The binder covered a largely helical surface of a glutathione S-transferase from the NPAAA clade, where aliphatic and aromatic side chains lie between polar, partly charged edges. All structures and effects described here came from a prediction model and may not reflect real binding.

Target sequence: MEFFLYDGERQERAIKESLETLRVIENQSGLSEKMFISGNTIGLADIALGWVAHILPVMEEIVGVKFITIDAFPNLHSWMKNFLEIPAVKDNLPPHELLVEYYREKRKVFLAMAFHHHHHH

Starting binder, 92 residues: MSRDAKEIIKELIDILEEEAEELERRSDRDDEVDTEILIIELHLKMLEDMLIDIESDDDDESEEEKWVVEYFARYFQDVEDLYRRRERRRRR

The predicted pose of the binder on its target:
């Protein structure tokens, strides 16, 4: 999330940290052998990761970066597809355009506030 | 029409905290269990940040925020209902 709220050097650090976290999930969650983190059906860990399936792509679009590709994260990419096909998920996702407008505005406000706060590195 | 998104988010936080504590107490923790804990803690941080935004009066331009938060709360509640099992969660 921090890659979305910052720019410049702090954003670059947040991108690196986000990639490292996604790499741990990709390699250590067992998704290479399971459809979902919890096995053949979703559990609380899958629900908790749901933001990667539906929020992260919105943030990537707004910032202009791409984390989850089939080449870099094949297991997460497959998981995202399977998760979004679950009826309870698919039927209750907020409209994409609403999410883009919401997060675009939230980022603008946060960046304006961040110029007021000095951040050391 | 819509229920209090704040209450739904707080309930989900409680459920996830209980799950994380249970996983942390397991004597047979491996990489997969540790990764589940990581995923839950990342989501808890996101939910706590969202709860702070909801409770902040400084978000006076938050009508769109309220709509999006209500969508997320409904989404979380419906997905949680898919997994509302009695094994780890106590109904009140």
């Amino acid at each position: 999330m921090e890659f979305f709220l910052y720019d410049g050097e702090r954003q670059e650090r947040a991108i690196k940290e986000s990639l490292e976290t996604l790499r741990v999930i990709e390699n250590q969650s067992g998704l290479s052998e399971k459809m979902f983190i919890s096995g053949n059906t979703i559990g609380l860990a899958d629900i908790a990761l749901g933001w990667v399936a539906h929020i992260l792509p919105v943030m990537e679009e707004i910032v202009g970066v791409k984390f989850i590709t089939i080449d870099a994260f094949p297991n997460l990419h497959s998981w995202m597809k399977n998760f979004l096909e679950i009826p309870a998920v698919k039927d209750n996702l907020p409209p994409h355009e609403l999410l883009v407008e919401y997060y675009r505005e939230k980022r603008k406000v946060f960046l304006a506030m961040a110029f007021h706060h000095h951040h050391h590195h | 029409m819509s229920r209090d998104a704040k209450e739904i988010i707080k309930e989900l936080i409680d459920i996830l905290e209980e799950e994380a504590e249970e996983l942390e107490r397991r004597s047979d923790r491996d990489d997969e269990v540790d990764t589940e804990i990581l995923i839950i803690e990342l989501h808890l941080k996101m939910l706590e940040d969202m709860l702070i935004d909801i409770e902040s009066d400084d978000d006076d331009e938050s009508e769109e925020e309220k709509w999006v938060v209500e969508y997320f709360a409904r989404y979380f509640q419906d997905v949680e209902d898919l997994y509302r099992r009695r094994e780890r969660r106590r109904r009140r």

The binder made most of its contacts through its second and third helices. Helix 2 ran from target Q28 and K34 across A48 and W51 to K106, while helix 3 lay along the target's surface from I42 and I47 to N92, L98 and Y102. Each variant was built on the baseline, the best design up to that point. All mutations were in the binder.

Relative to the starting design, D31->N with F72->L was predicted to strengthen the association. On helix 2, the aspartate had only rested against target Q28, whereas the asparagine, whose amide can donate as well as accept, also hydrogen-bonded to it. On helix 3, the smaller leucine kept target L99, gave up I55 and Y103 and reached P94. Either mutation could have been responsible, and both entered the baseline.

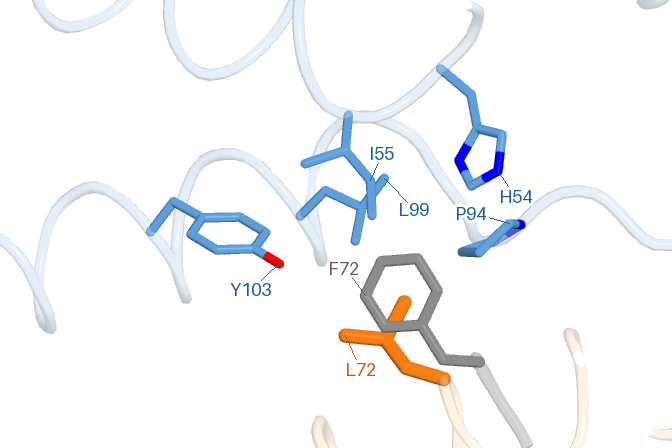
F72->L near target I55, P94, L99 and Y103, with the old side chain in gray, the new one in orange and target residues in blue. These views use one predicted model apiece and draw its polar contacts as dashes; the text follows the consensus of the predictions, so the two can differ.

For the L42->A and L82->F variant, predicted affinity fell steeply. Binder L42 on helix 2 had touched target T21, and L82 on helix 3 had touched target A88. The model could no longer place the binder with confidence, so there were no new contacts to interpret. Lost packing from the alanine and crowding from the phenylalanine were both possible. The baseline stayed.

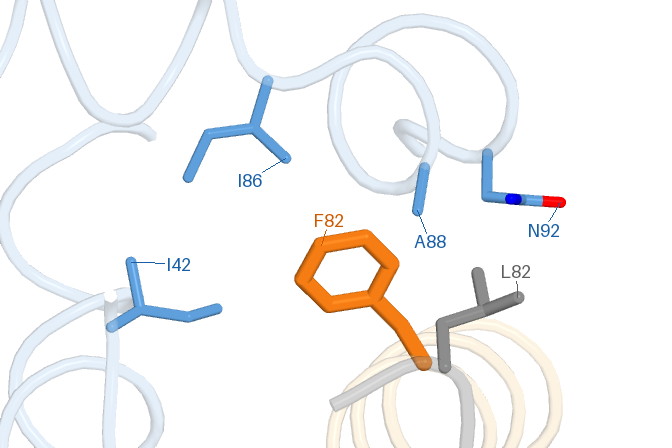
L82->F with target I42, I86, A88 and N92.

The E65->Y and Y75->K variant was expected to bind worse, and was set aside. The new tyrosine at 65 kept target Y102 and added E105. The lysine at 75 still reached target N92 and P94, but lost L93 and both the packing and the hydrogen bond with H54. Losing a ring that offered a broad face and a hydroxyl seemed the likelier cause.

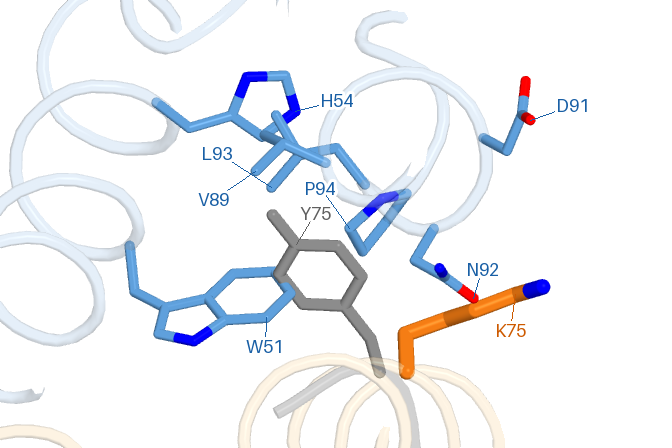
Y75->K among target W51, H54, N92, L93 and P94.

The binder bearing D78->K and R88->G was predicted to hold the target better than the baseline did. D78 on helix 3 had only grazed target N92, while the longer lysine lay against it and made a hydrogen bond. Binder position 88, in a loop, had no lasting target contact either way. That pointed to the lysine, although it was not tested alone. Both mutations were kept.

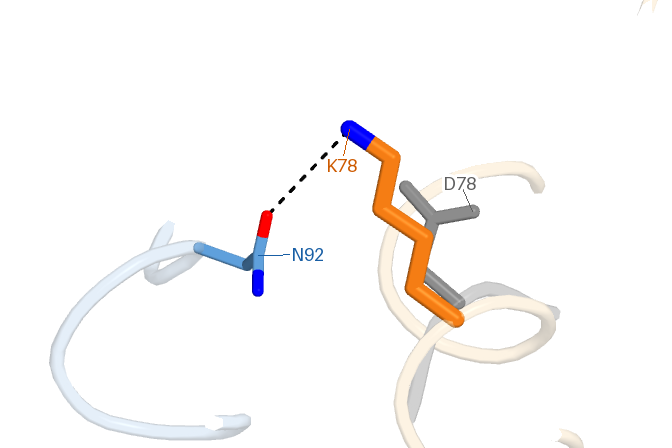
D78->K beside target N92.

With H43->F and E65->L, the modelled binding was tighter. The phenylalanine on helix 2 met target A48 and W51 as the histidine had, but with a wholly nonpolar ring, which plausibly suited them better. The leucine on helix 3 kept target Y102 while removing a negative charge near target E105. Binder M46 also gained target V52, though I15 and L16 on helix 1 slipped off target L44. This pair joined the baseline.

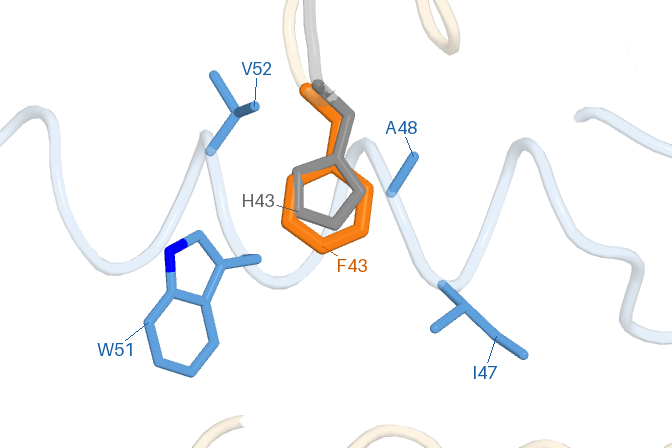
H43->F with target I47, A48, W51 and V52.

Following D53->E and W67->R, predicted binding was essentially unaltered, and the baseline stood. The glutamate on helix 2 preserved the aspartate's hydrogen bond to target Y102 and salt bridge to K106, and added packing against both. The arginine on helix 3 lay on target L98 as the tryptophan had. Either acid apparently could serve at 53.

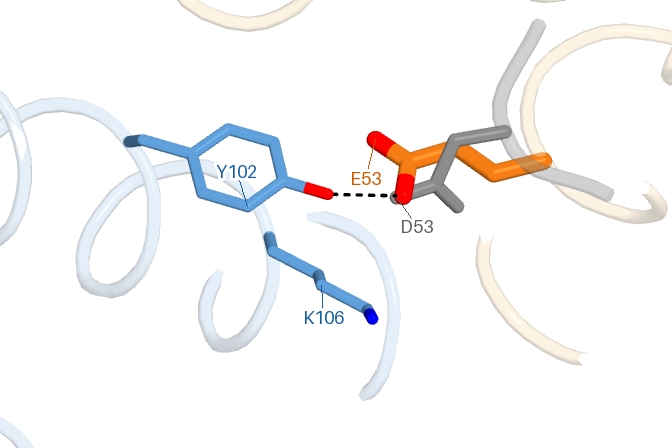
D53->E beside target Y102 and K106.

W67->R with V79->A made no clear difference to the computed association and was not retained. The arginine again kept target L98. Shortening the valine on helix 3 preserved target I47 but lost A88 and V89, suggesting that those contacts were dispensable in this setting.

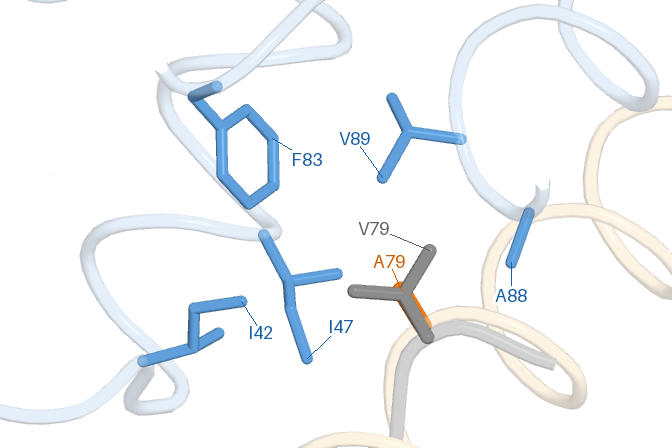
V79->A among target I42, I47, F83, A88 and V89.

For M46->I with E64->W, predicted affinity held steady, so neither was adopted. The isoleucine on helix 2 covered the same target W51, V52 and I55 as the methionine. The tryptophan on helix 3 kept target L98, E101 and Y102, added E105 and removed an acid close to E101. Any benefit may have been offset by the loss of the salt bridge between binder K45 and target E2.

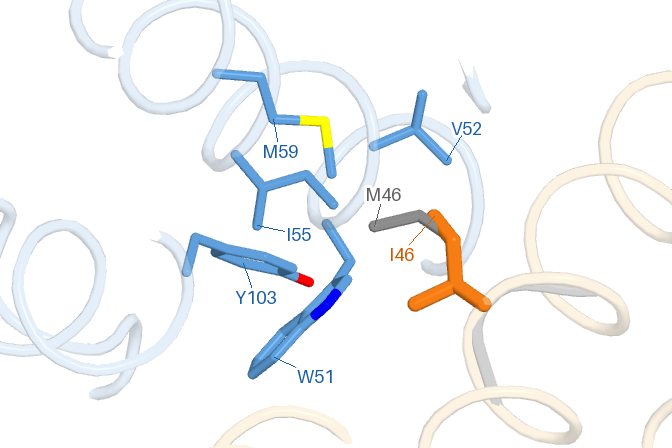
M46->I against target W51, V52 and I55.

The M46->E and R89->Y variant was expected to bind about equally, leaving the baseline in place. The glutamate gave up target W51 and V52, kept I55 and hydrogen-bonded to Y103, while binder loop position 89 remained without a stable contact. The new polar bond perhaps compensated for the lost nonpolar packing.

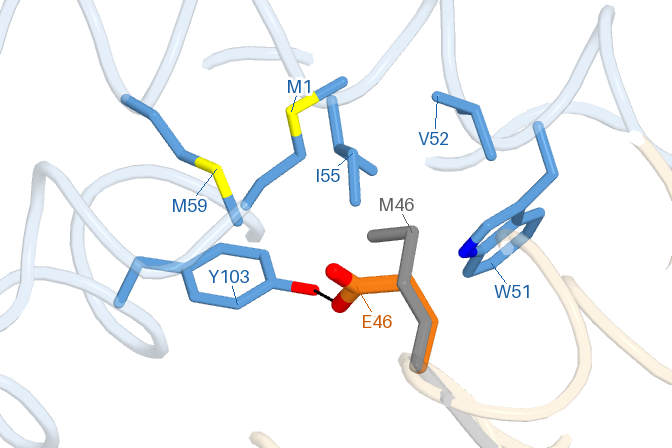
M46->E with target W51, V52, I55 and Y103.

The binder carrying D58->E and L82->D held on about as well as the baseline in the prediction, and did not replace it. Loop position 58 had no persistent target contact with either acid. L82 had only brushed target I42, I86 and A88, and the aspartate rested on A88. This marginal position evidently did not need a hydrophobic side chain.

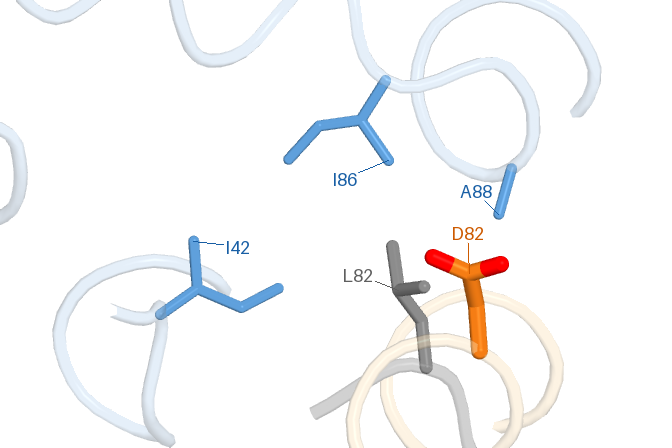
L82->D near target I42, I86 and A88.

With E32->Q and L42->K, the modelled complex was less tightly bound, and the pair was dropped. The glutamine on helix 2 traded a salt bridge with target K34 for hydrogen bonds to K34 and the backbone of I37, and lost G30. The lysine still touched target T21, but put a charge where leucine had packed. Either the weaker electrostatic pairing or that new charge could have been costly.

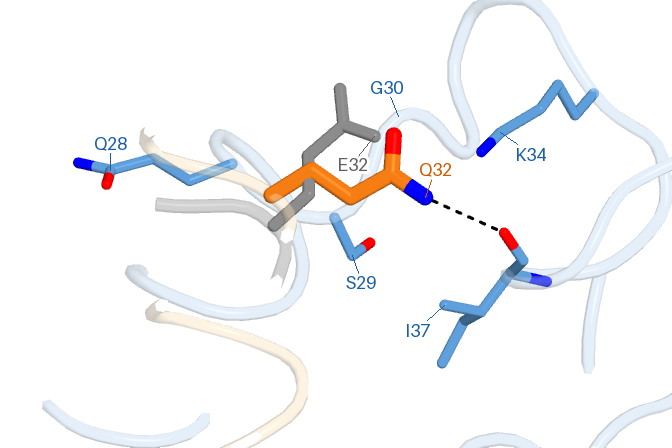
E32->Q with target S29, G30, K34 and I37.

After E64->K and E87->P, predicted binding was much the same, and the baseline was retained. The lysine kept target L98 and E101 and lost Y102, so reversing the charge beside E101 brought no evident reward. Late in helix 3, the proline lost the glutamate's faint contact with target T41 and I42.

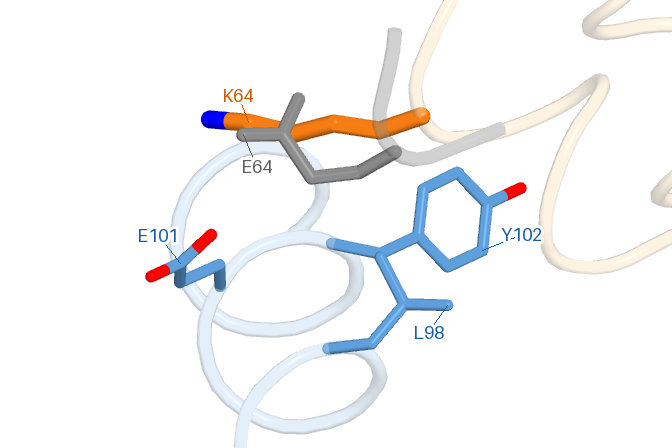
E64->K beside target L98, E101 and Y102.

E64->Q with E87->R left the predicted association about where it was and was not carried forward. The neutral glutamine lay on target L98 and Y102 but no longer on E101, and the arginine hydrogen-bonded to target T41. With tryptophan, lysine and glutamine all tolerated at 64, the like-charge pairing there looked unimportant.

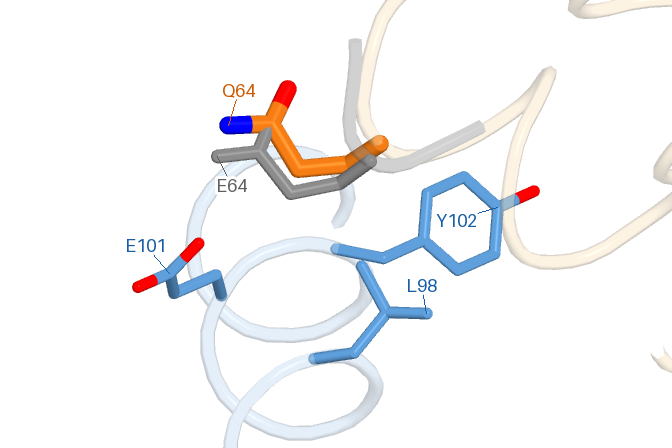
E64->Q beside target L98, E101 and Y102.

For E19->F with E87->R, computed affinity held level, so the baseline remained. The phenylalanine on helix 1 met target L44 just as the glutamate had, and found no further partner for its ring. This time the arginine made no sustained contact, which suggested that its bond to target T41 was fragile.

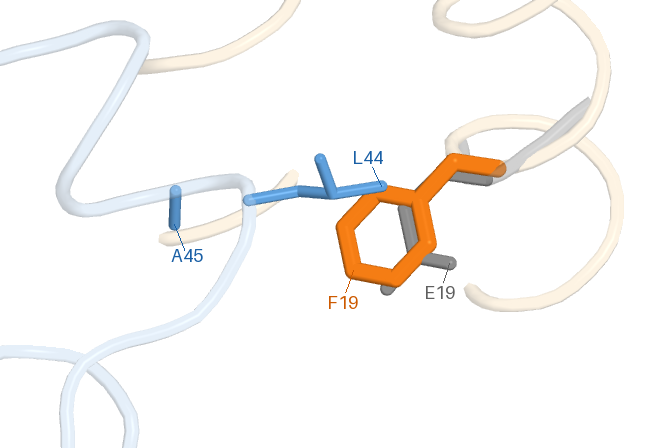
E19->F near target L44 and A45.

The L42->Q and L72->F variant was expected to bind far worse and was discarded. The glutamine still touched target T21, but was polar where leucine had been hydrophobic. L72 had by now settled against target W51, and the restored phenylalanine found no stable target contact. Binder Y75 also lost its hydrogen bond to the backbone of target W51, and M46 lost target I55. The larger ring may have disturbed this patch, though every variant that replaced L42 had also fared badly.

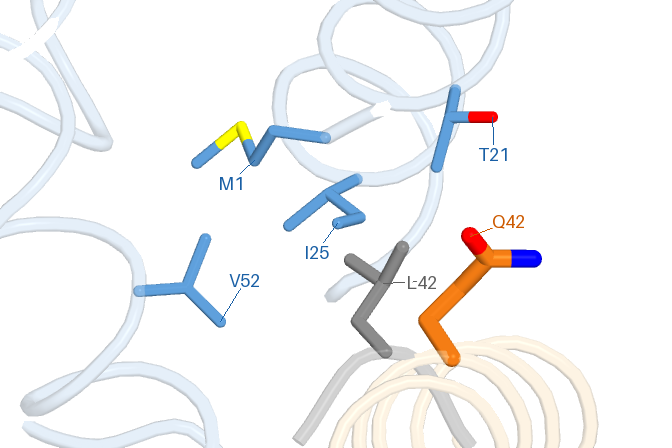
L42->Q among target M1, T21, I25 and V52.

The binder bearing N31->D and Y71->A was predicted to hold the target less well, and the baseline stayed. Returning to aspartate removed the hydrogen bond to target Q28. The tyrosine on helix 3 had spread over target L93, P94, P95 and L98, whereas alanine reached only P94. Aromatic rings stack well on prolines, so either loss could have mattered.

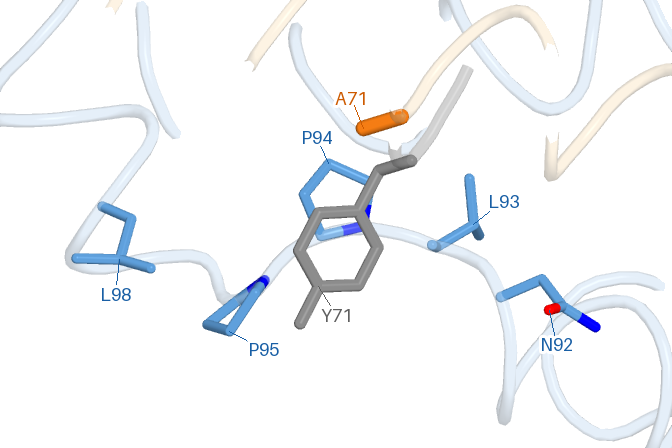
Y71->A with target L93, P94, P95 and L98.

With E36->I and L65->W, modelled binding was much weaker, and neither was kept. The isoleucine on helix 2 retained target A45 and added I37, and the tryptophan still lay on target Y102. These contacts did not explain so large a drop. Nearby, however, binder T35 lost its hydrogen bond to the backbone of target Q28 and E32 lost target G30, hinting that helix 2 had shifted.

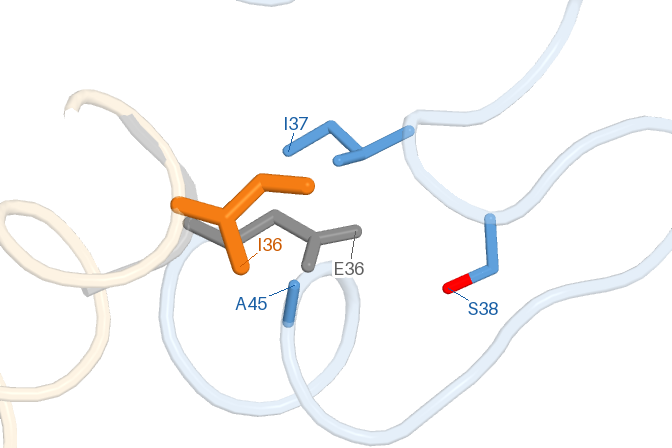
E36->I near target I37, S38 and A45.

Following E32->D and D53->L, predicted binding was greatly reduced, and the variant was set aside. The shorter aspartate kept the salt bridge with target K34 but lost S29 and G30. The leucine touched target L5, Y103, K106 and F110, at the price of the hydrogen bond to Y102 and the salt bridge to K106. Binder N31 also left target Q28. The binder seemed to have moved, with new nonpolar contacts failing to replace its polar anchors.

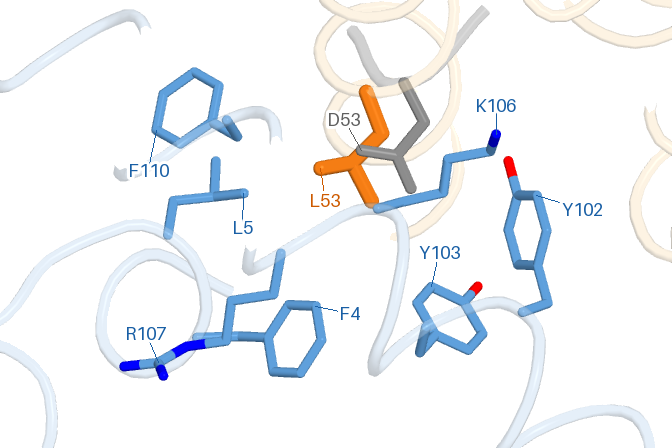
D53->L with target L5, Y102, Y103, K106 and F110, the old binder laid onto the new pose.

The best design overall carried D31->N, H43->F, E65->L, F72->L, D78->K and R88->G. It was predicted to bind far better than the starting design, with a confidently modelled interface.

Final binder: MSRDAKEIIKELIDILEEEAEELERRSDRDNEVDTEILIIELFLKMLEDMLIDIESDDDDESEELKWVVEYLARYFQKVEDLYRRREGRRRR

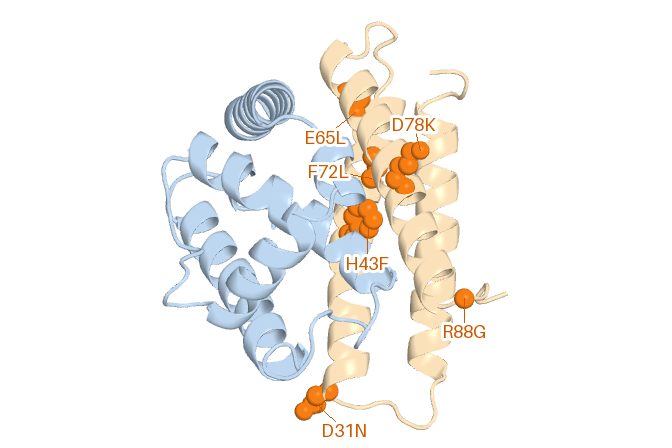
The final complex, with the target in pale blue, the binder in pale orange and side chains that differ from the start as orange spheres.

Since mutations came in pairs, preferences at single positions remained inferences. The predictions favored a nonpolar center, with binder I39 among target I25, A48 and L49, F43 and L72 against target W51, L42 on target T21 and L65 on target Y102. They also favored tyrosines at binder 71 and 75, covering the target's N92 to P95 stretch, with Y75 bonding to the target backbone. Around this center they favored matched polar partners: binder N31 for target Q28, E32 for target K34, an acid at 53 for target Y102 and K106, and K78 for target N92.

Binder positions 19, 46, 64, 67, 79 and 87 and the loop positions tolerated the substitutions tried, and 82 accepted aspartate. The changes to avoid, judging from the pairs that lost predicted affinity, were small or polar residues at 42, removal of either tyrosine, shortening or neutralizing E32, and hydrophobic replacements for the acids at 36 and 53. Aromatic rings at 65, 72 and 82 were also suspect.